# Designing a minibinder against a PX domain-containing protein

The target is a PX domain-containing protein from Euteleostomi.

Target sequence: LQEFITVRVQDPRLQNEGSWSSYVDFKIFLHTNSKAFTAKTSCVRRRYSEFVWLKKKLQKNVGLVQVPELPPKSFFSSFNSEDFLEKRRKGLQSFLDRVLNMTVCLSDSQLHLFLQTQLPIGHIQDCVQGLTPYTVTDAILTYASSNRGWAQEEGGGLQDPGSVPPPYESVGR

Starting minibinder: MSEEERRAIKKEIRRLLILMIDIRDNIDDHRDKLEEARNSNGGGGDPRAIAREIRIIRKLERMLRKARRELDEAFAML

In silico complex, binder last:
């Protein structure tokens, strides 16, 4: 049986709408039979700034470059949020397609935590540095076991309280 | 104010919030490029790239301030 890795960046959402703390995130659905991945299916939501963080971490290892374009100069008068979100979705999809075709990226624990857990990036960094009470595999398996039904449903943004590792105080973040 | 008018204002607020997210992301991208330009040439920097990135960041910051004023006005209409 040939190995496959299917990734879909979907469903851009404006979270905390009507608040100064509003942000956009994107659903990342991953399905694979590859032994490189701890879980066969995952569904997480990530913000553009978290992809920027991931790109920087991967770039240290392999020189990967993916840069979103600047908005047009007539920005305010012609800005279409649906067009912006779709352009960003496509760019993030392309970024992940390329990353997942690079063997050296597939060995990076930060990529796996990014794709298969909903950990904040500070916690991802602590985990790969051995500063958390859980391992990379522990985190992914915990999230996968708690989110089995969520991977089959659209728009499930809430985590089961048992689906993420307990909070802890991060060192140096 | 009618329900239709309030809905239109909320729609404009959503558009402005997303626009500001885009502008902030672009500012962050260019701040990274500025740091790269400062560290180029063995840490001596690339003066032309530095100047270019600063100009872009200043323009984006002006755009962000304008978007913020429009957002404040839209919130005030609610």
């Amino acid at each position: 049986l040939q190995e496959f890795i299917t990734v879909r960046v979907q469903d851009p959402r404006l979270q905390n709408e009507g608040s100064w703390s509003s942000y956009v995130d994107f659903k990342i659905f991953l399905h694979t039979n590859s032994k490189a991945f701890t879980a066969k299916t995952s569904c997480v939501r990530r913000r553009y700034s978290e992809f920027v963080w991931l790109k920087k971490k991967l770039q240290k290892n392999v020189g990967l470059v993916q840069v979103p374009e600047l908005p047009p100069k007539s920005f305010f008068s012609s800005f279409n949020s649906e067009d912006f979100l779709e352009k960003r979705r496509k760019g993030l999809q392309s970024f992940l397609d390329r990353v997942l075709n690079m063997t050296v990226c597939l060995s990076d624990s930060q990529l796996h935590l990014f794709l298969q857990t909903q950990l904040p990036i500070g916690h991802i960094q602590d985990c790969v540095q051995g500063l958390t009470p859980y391992t990379v595999t522990d985190a992914i398996l915990t999230y996968a076991s708690s989110n089995r039904g969520w991977a089959q449903e659209e728009g499930g943004g809430l985590q089961d309280p048992g689906s993420v590792p307990p909070p802890y105080e991060s060192v140096g973040r | 104010m009618s329900e239709e008018e309030r809905r239109a204002i909320k729609k404009e607020i959503r558009r402005l919030l997303i626009l500001m997210i885009d502008i902030r992301d672009n500012i962050d991208d260019h701040r990274d490029k500025l740091e790269e330009a400062r560290n180029s040439n063995g840490g001596g920097g690339d003066p032309r790239a530095i100047a270019r990135e600063i100009r872009i960041i200043r323009k984006l910051e002006r755009m962000l301030r304008k978007a913020r004023r429009e957002l404040d006005e839209a919130f005030a209409m609610l």

Every structure and every change in binding here is predicted rather than measured.

## p.Arg15Tyr

Q: How does p.Arg15Tyr alter the binder's interaction with the target?

A: The predicted interaction is diminished relative to the parent, the best design so far. Arg15, on the binder's first helix, hydrogen-bonds to the backbone of target Phe76. With tyrosine, the complex cannot be modelled reliably. A rigid ring may be a poor substitute for arginine's long, flexible hydrogen-bond donor.

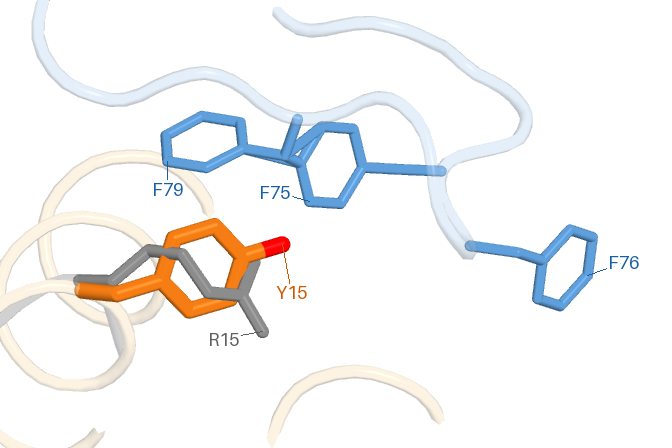
p.Arg15Tyr near target Phe75, Phe76 and Phe79, with the old side chain gray, the new one orange and target residues blue. In every panel, a dashed line is a polar contact in that particular model; the discussion ignores those that don't recur across predictions.

## p.Ile21Tyr

Q: How does p.Ile21Tyr rate as a modification to binding?

A: Harmful, most likely, according to the prediction. Ile21, also on the first helix, rests against Tyr23 and Val24 on a target strand. The candidate has no dependable placement, perhaps because tyrosine is too bulky for this spot.

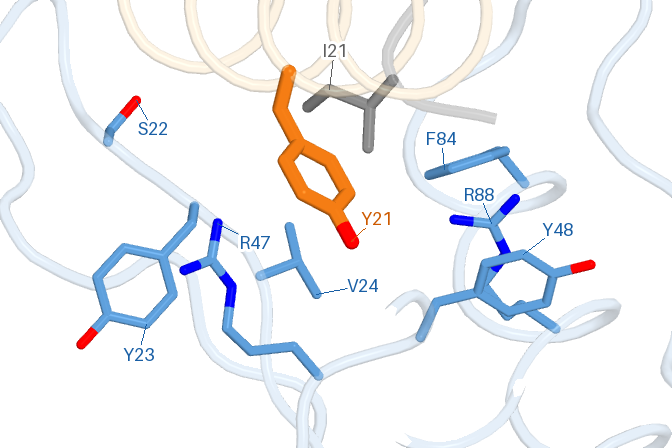
p.Ile21Tyr near target Tyr23, Val24, Tyr48 and Arg88.

## p.Ile21Leu/p.Arg68Leu

Q: Is p.Ile21Leu/p.Arg68Leu predicted to strengthen or weaken binding?

A: Predicted to weaken it greatly. Leucine moves the branch point of the side chain facing target Tyr23 and Val24. On the binder's second helix, it also replaces an arginine that lies against target Trp20. No trustworthy complex emerges, and either change could be responsible.

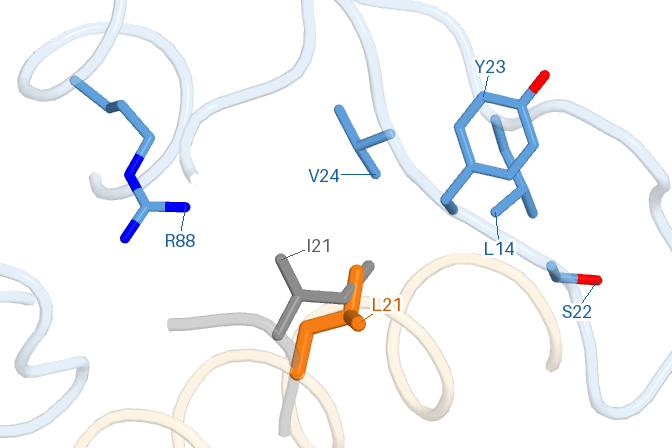
p.Ile21Leu near target Ser22, Tyr23 and Val24.

## p.Arg68Phe

Q: Is p.Arg68Phe a good idea or a bad idea for binding?

A: Bad idea; predicted binding drops. Phenylalanine might seem a natural partner for target Trp20, but the binder's position becomes uncertain. Arginine can lay its flat, charged tip against an aromatic ring while staying hydrated, which may suit this site better than a purely hydrophobic group.

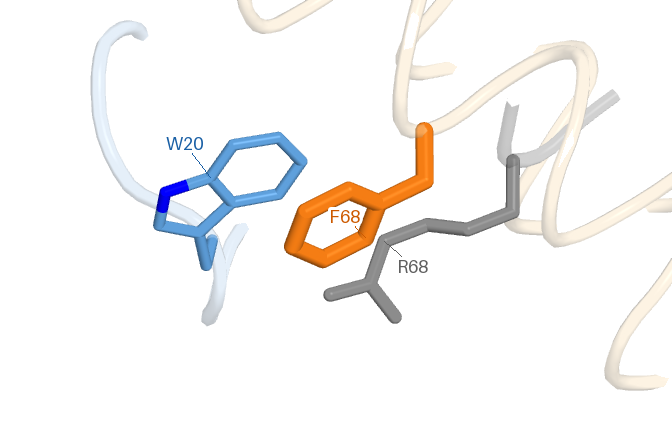
p.Arg68Phe beside target Trp20.

## p.Leu17Pro

Q: Say we engineer p.Leu17Pro into the binder. Gain, loss, or no real change?

A: A large predicted loss. Binder Leu17 touches Ser22 in a target loop, and the proline version finds no convincing fit. Proline lacks the backbone NH that a helix needs, so it probably distorts the first helix, which carries most of the interface.

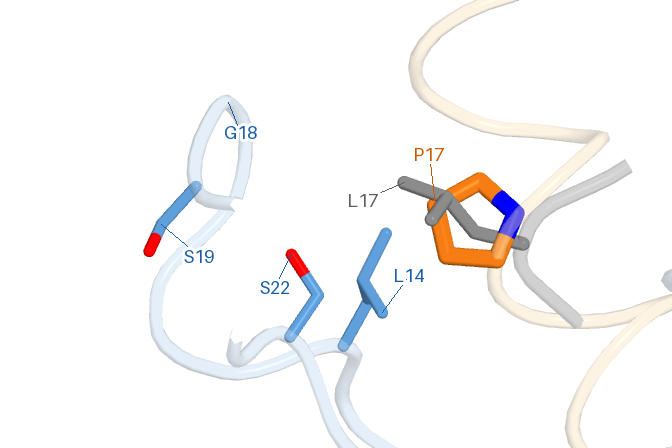
p.Leu17Pro near target Leu14, Ser19 and Ser22.

## p.Leu17Gln/p.Ile21Val

Q: What does p.Leu17Gln/p.Ile21Val do to the interaction?

A: The predicted interaction is enhanced, and this candidate becomes the parent. Where Leu17 simply touched target Ser22, Gln17 hydrogen-bonds to it and to the backbone of target Ser19, while leaning on target Leu14. The smaller Val21 keeps isoleucine's contacts with target Tyr23 and Val24. An amide plausibly suits this serine-rich loop, although the two changes share the credit.

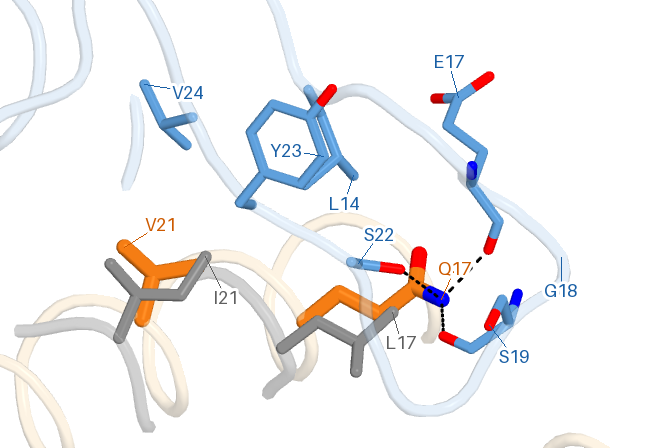
p.Leu17Gln/p.Ile21Val near target Leu14, Ser19, Ser22, Tyr23 and Val24.

## p.Arg15Met

Q: What is the verdict on p.Arg15Met?

A: Most likely harmful to predicted binding. In this parent, binder Arg15 only grazes target Phe79 and Ser81, whereas methionine settles against Phe79. The contacts therefore do not explain the decline, though the lost charge may matter.

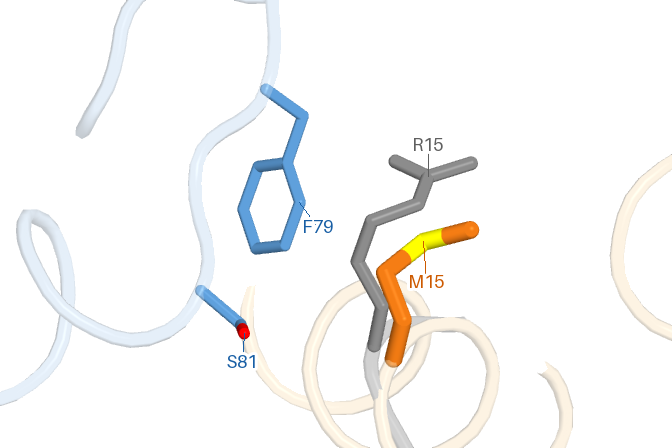
p.Arg15Met beside target Phe79 and Ser81.

## p.Asp22Glu/p.Leu71Lys

Q: Should p.Asp22Glu/p.Leu71Lys strengthen or weaken binding?

A: It is predicted to weaken it. Binder Asp22 sits against target Phe79 and Phe84 and forms a salt bridge with target Arg88. The longer glutamate keeps Phe84 and reaches target Ser74, but loses Phe79 and the bridge. On the second helix, Lys71 gives up leucine's contact with target Trp20. Either loss could contribute.

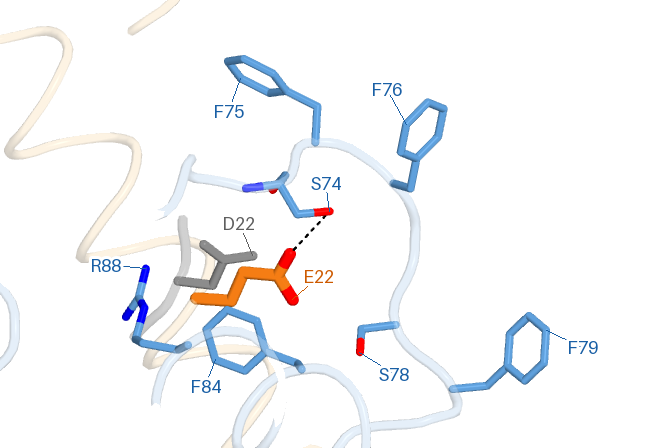
p.Asp22Glu near target Ser74, Phe79, Phe84 and Arg88.

## p.Ile54Lys

Q: And p.Ile54Lys: good idea or bad?

A: Neither, really. Predicted binding holds about steady, and the parent stays. Position 54, on the binder's second helix, makes no lasting target contact as isoleucine or lysine, which probably explains why the added charge matters so little.

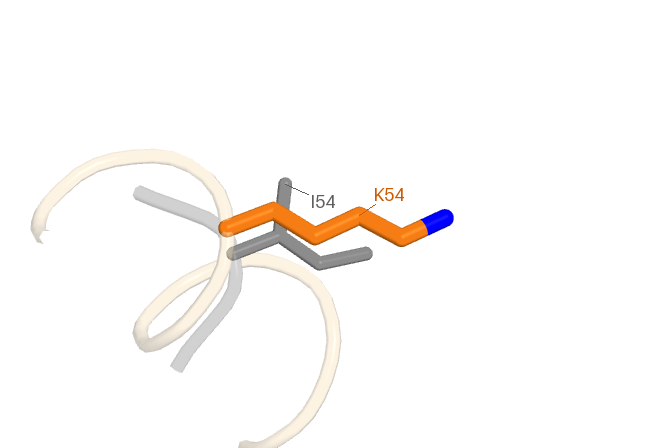
p.Ile54Lys, with no target residue close enough to be drawn.

## p.Gln17Tyr/p.Asp25Tyr

Q: Suppose we build in p.Gln17Tyr/p.Asp25Tyr. Gain, loss, or no real change?

A: A heavy predicted loss. The binder gives up the amide that bonds to target Ser19 and Ser22. It also loses Asp25, which nestles against target Tyr48 and forms a salt bridge with target Arg88. No reliable arrangement is found. Added bulk and lost polar partners are both plausible causes, at either position.

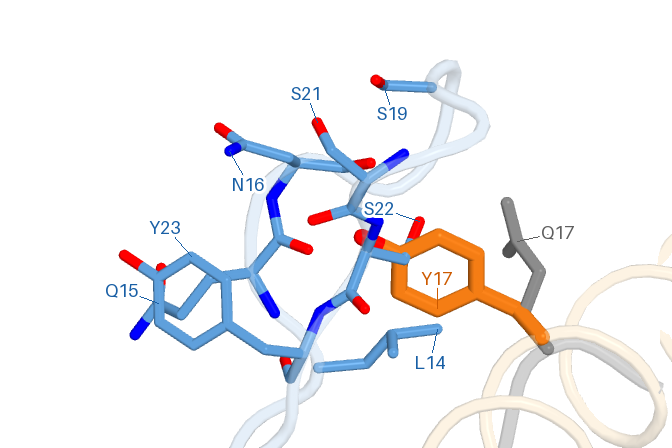
p.Gln17Tyr, laid onto the parent's pose, near target Leu14, Ser19 and Ser22.

## p.Leu19Trp/p.Asp25Ile

Q: How does p.Leu19Trp/p.Asp25Ile affect the interaction?

A: The predicted interaction is sharply diminished, with no credible docking. Binder Leu19 fits against target Phe76 and Phe79, where tryptophan may be too large. Ile25 cannot form the salt bridge to target Arg88. Both candidates lacking Asp25 fare badly, which suggests that the acid matters, but neither isolates it.

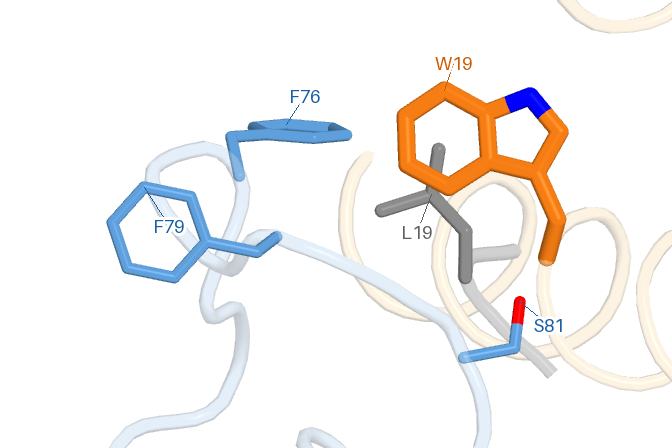
p.Leu19Trp near target Phe76, Phe79 and Ser81.

## p.Val21Asn

Q: How should we rate p.Val21Asn?

A: Harmful, most likely, in the prediction. Asn21 keeps valine's contacts with target Tyr23 and Val24 and adds a hydrogen bond to the Val24 backbone. Binder Ile18 also reaches target Val24, and binder Asn26 reaches target Lys73. Extra contacts need not help: burying an amide in this hydrophobic spot may cost more than its hydrogen bond repays.

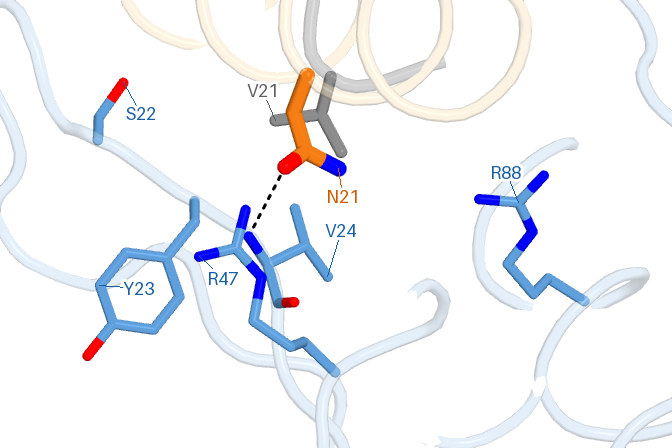
p.Val21Asn near target Ser22, Tyr23 and Val24.

## p.Asp22Phe

Q: Is p.Asp22Phe expected to strengthen or weaken binding?

A: It is predicted to strengthen it greatly, giving a new parent. Binder position 22 loses its salt bridge to target Arg88, but the ring keeps target Phe79 and Phe84 and adds Val67, Pro68 and Phe75. This hydrophobic pocket apparently suits an aromatic ring much better than an acid.

Elsewhere, binder Arg14 gains a salt bridge with target Glu82, binder Arg15 bonds to the backbone of target Phe79, and binder Asn26 meets target Val67. Binder Met63 loses touch with target Phe76.

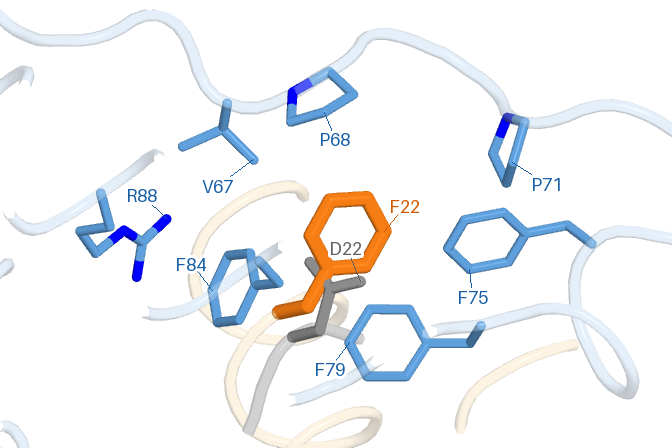
p.Asp22Phe among target Val67, Pro68, Phe75, Phe79, Phe84 and Arg88.

## p.Phe22Leu/p.Lys33Ile

Q: Good idea or bad idea: p.Phe22Leu/p.Lys33Ile?

A: Bad idea; predicted binding falls steeply. Leu22 retains target Phe75 and Phe84 and picks up Leu85, but loses Val67, Pro68 and Phe79. Ile33, further along the first helix, forfeits lysine's salt bridge with target Glu69.

The binder shifts, gaining contacts with target Ser81 and Ser22 while its Arg14 parts from target Glu82, its Arg15 from the Phe76 backbone and its Ile18 from Phe79. Leucine may underfill the pocket, but the missing lysine could matter too.

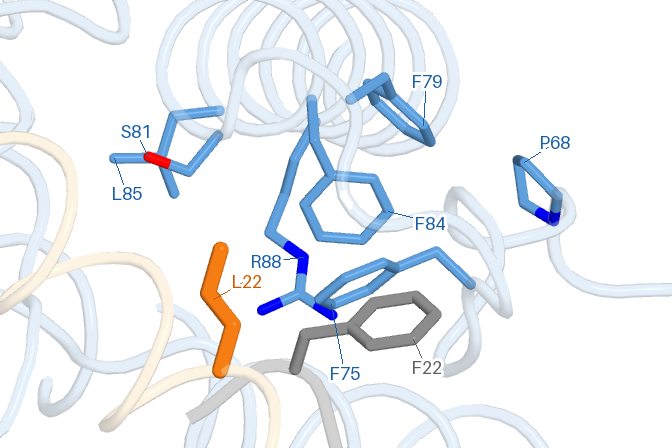
p.Phe22Leu near target Pro68, Phe75, Phe79, Phe84 and Leu85.

## p.Asn26Leu

Q: Say we introduce p.Asn26Leu. Gain, loss, or no real change?

A: No real change is predicted, so the parent stays. Leu26 keeps asparagine's contact with target Val67 and adds target Pro71. Binder Leu16 gains target Phe76, while binder Phe22 loses target Pro68. These small trades may cancel out.

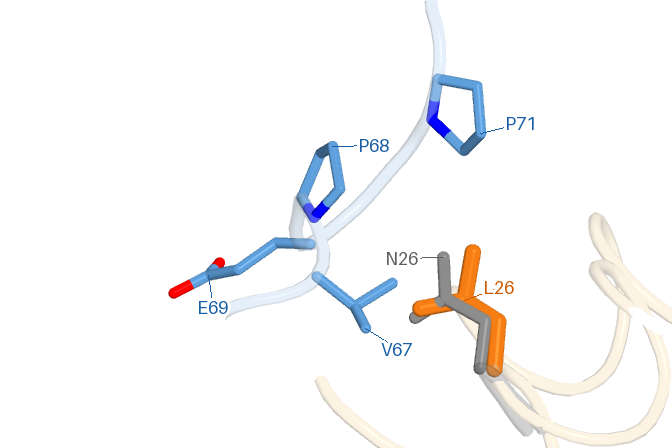
p.Asn26Leu near target Val67, Pro68 and Pro71.

## p.Arg15Ile

Q: How does p.Arg15Ile alter the interaction?

A: The predicted interaction is diminished. Binder Arg15 now hydrogen-bonds to the backbones of target Phe76 and Phe79, whereas isoleucine merely brushes Phe79 and Ser81. Binder Arg14 swaps target Glu82 for Glu17 and Leu14, and binder Asn26 and Lys59 lose target Val67 and Leu70, respectively. With tyrosine and methionine also falling short, position 15 seems to favor a long, positively charged side chain.

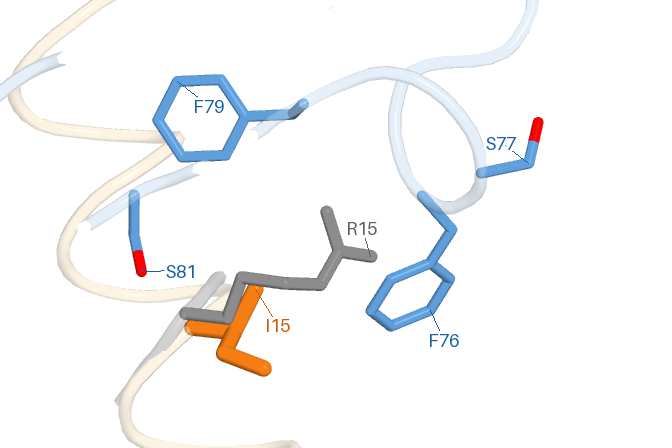
p.Arg15Ile near target Phe76, Phe79 and Ser81.

## The final design

The best design carries p.Leu17Gln/p.Ile21Val/p.Asp22Phe. It is predicted to bind far better than the start, with a confidently modelled interface.

Final sequence: MSEEERRAIKKEIRRLQILMVFIRDNIDDHRDKLEEARNSNGGGGDPRAIAREIRIIRKLERMLRKARRELDEAFAML

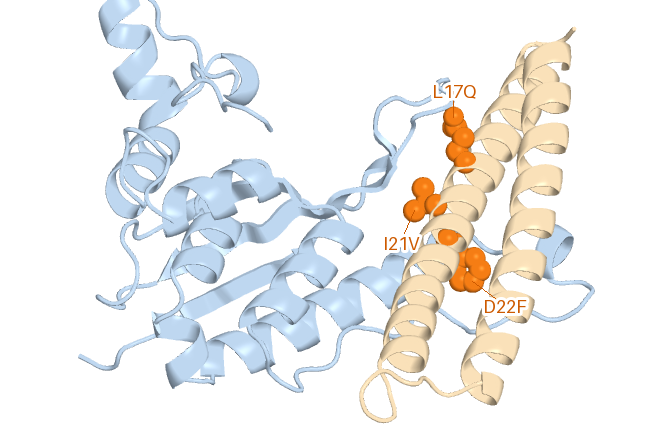
The final complex, with the target pale blue, the binder pale orange and side chains that differ from the start as orange spheres.

## What this target wants

The predictions favor a hydrophobic center on the binder's first helix. Phe22, the clearest single gain, fills the pocket formed by target Val67, Pro68, Phe75, Phe79 and Phe84. Binder Ile18 and Leu19 cover neighboring hydrophobic surface, and a compact, nonpolar Val21 meets target Tyr23 and Val24.

Around that center, they favor polar side chains: binder Arg15 for the target backbone at Phe76 and Phe79, and probably Gln17 near the serine loop and Asp25 for target Arg88. Binder Arg14, Asp32 and Lys33 pair with target Glu82, Lys56 and Glu69, though none is tested alone. On the second helix, Arg68 is preferred to phenylalanine against target Trp20. Binder positions 26 and 54 tolerate the changes tried.

The predictions argue against proline within the first helix, tyrosine or asparagine at binder position 21, and uncharged replacements for Arg15. Paired changes also counsel caution about shrinking Phe22, removing Asp25 or putting bulky rings at binder positions 17 and 19.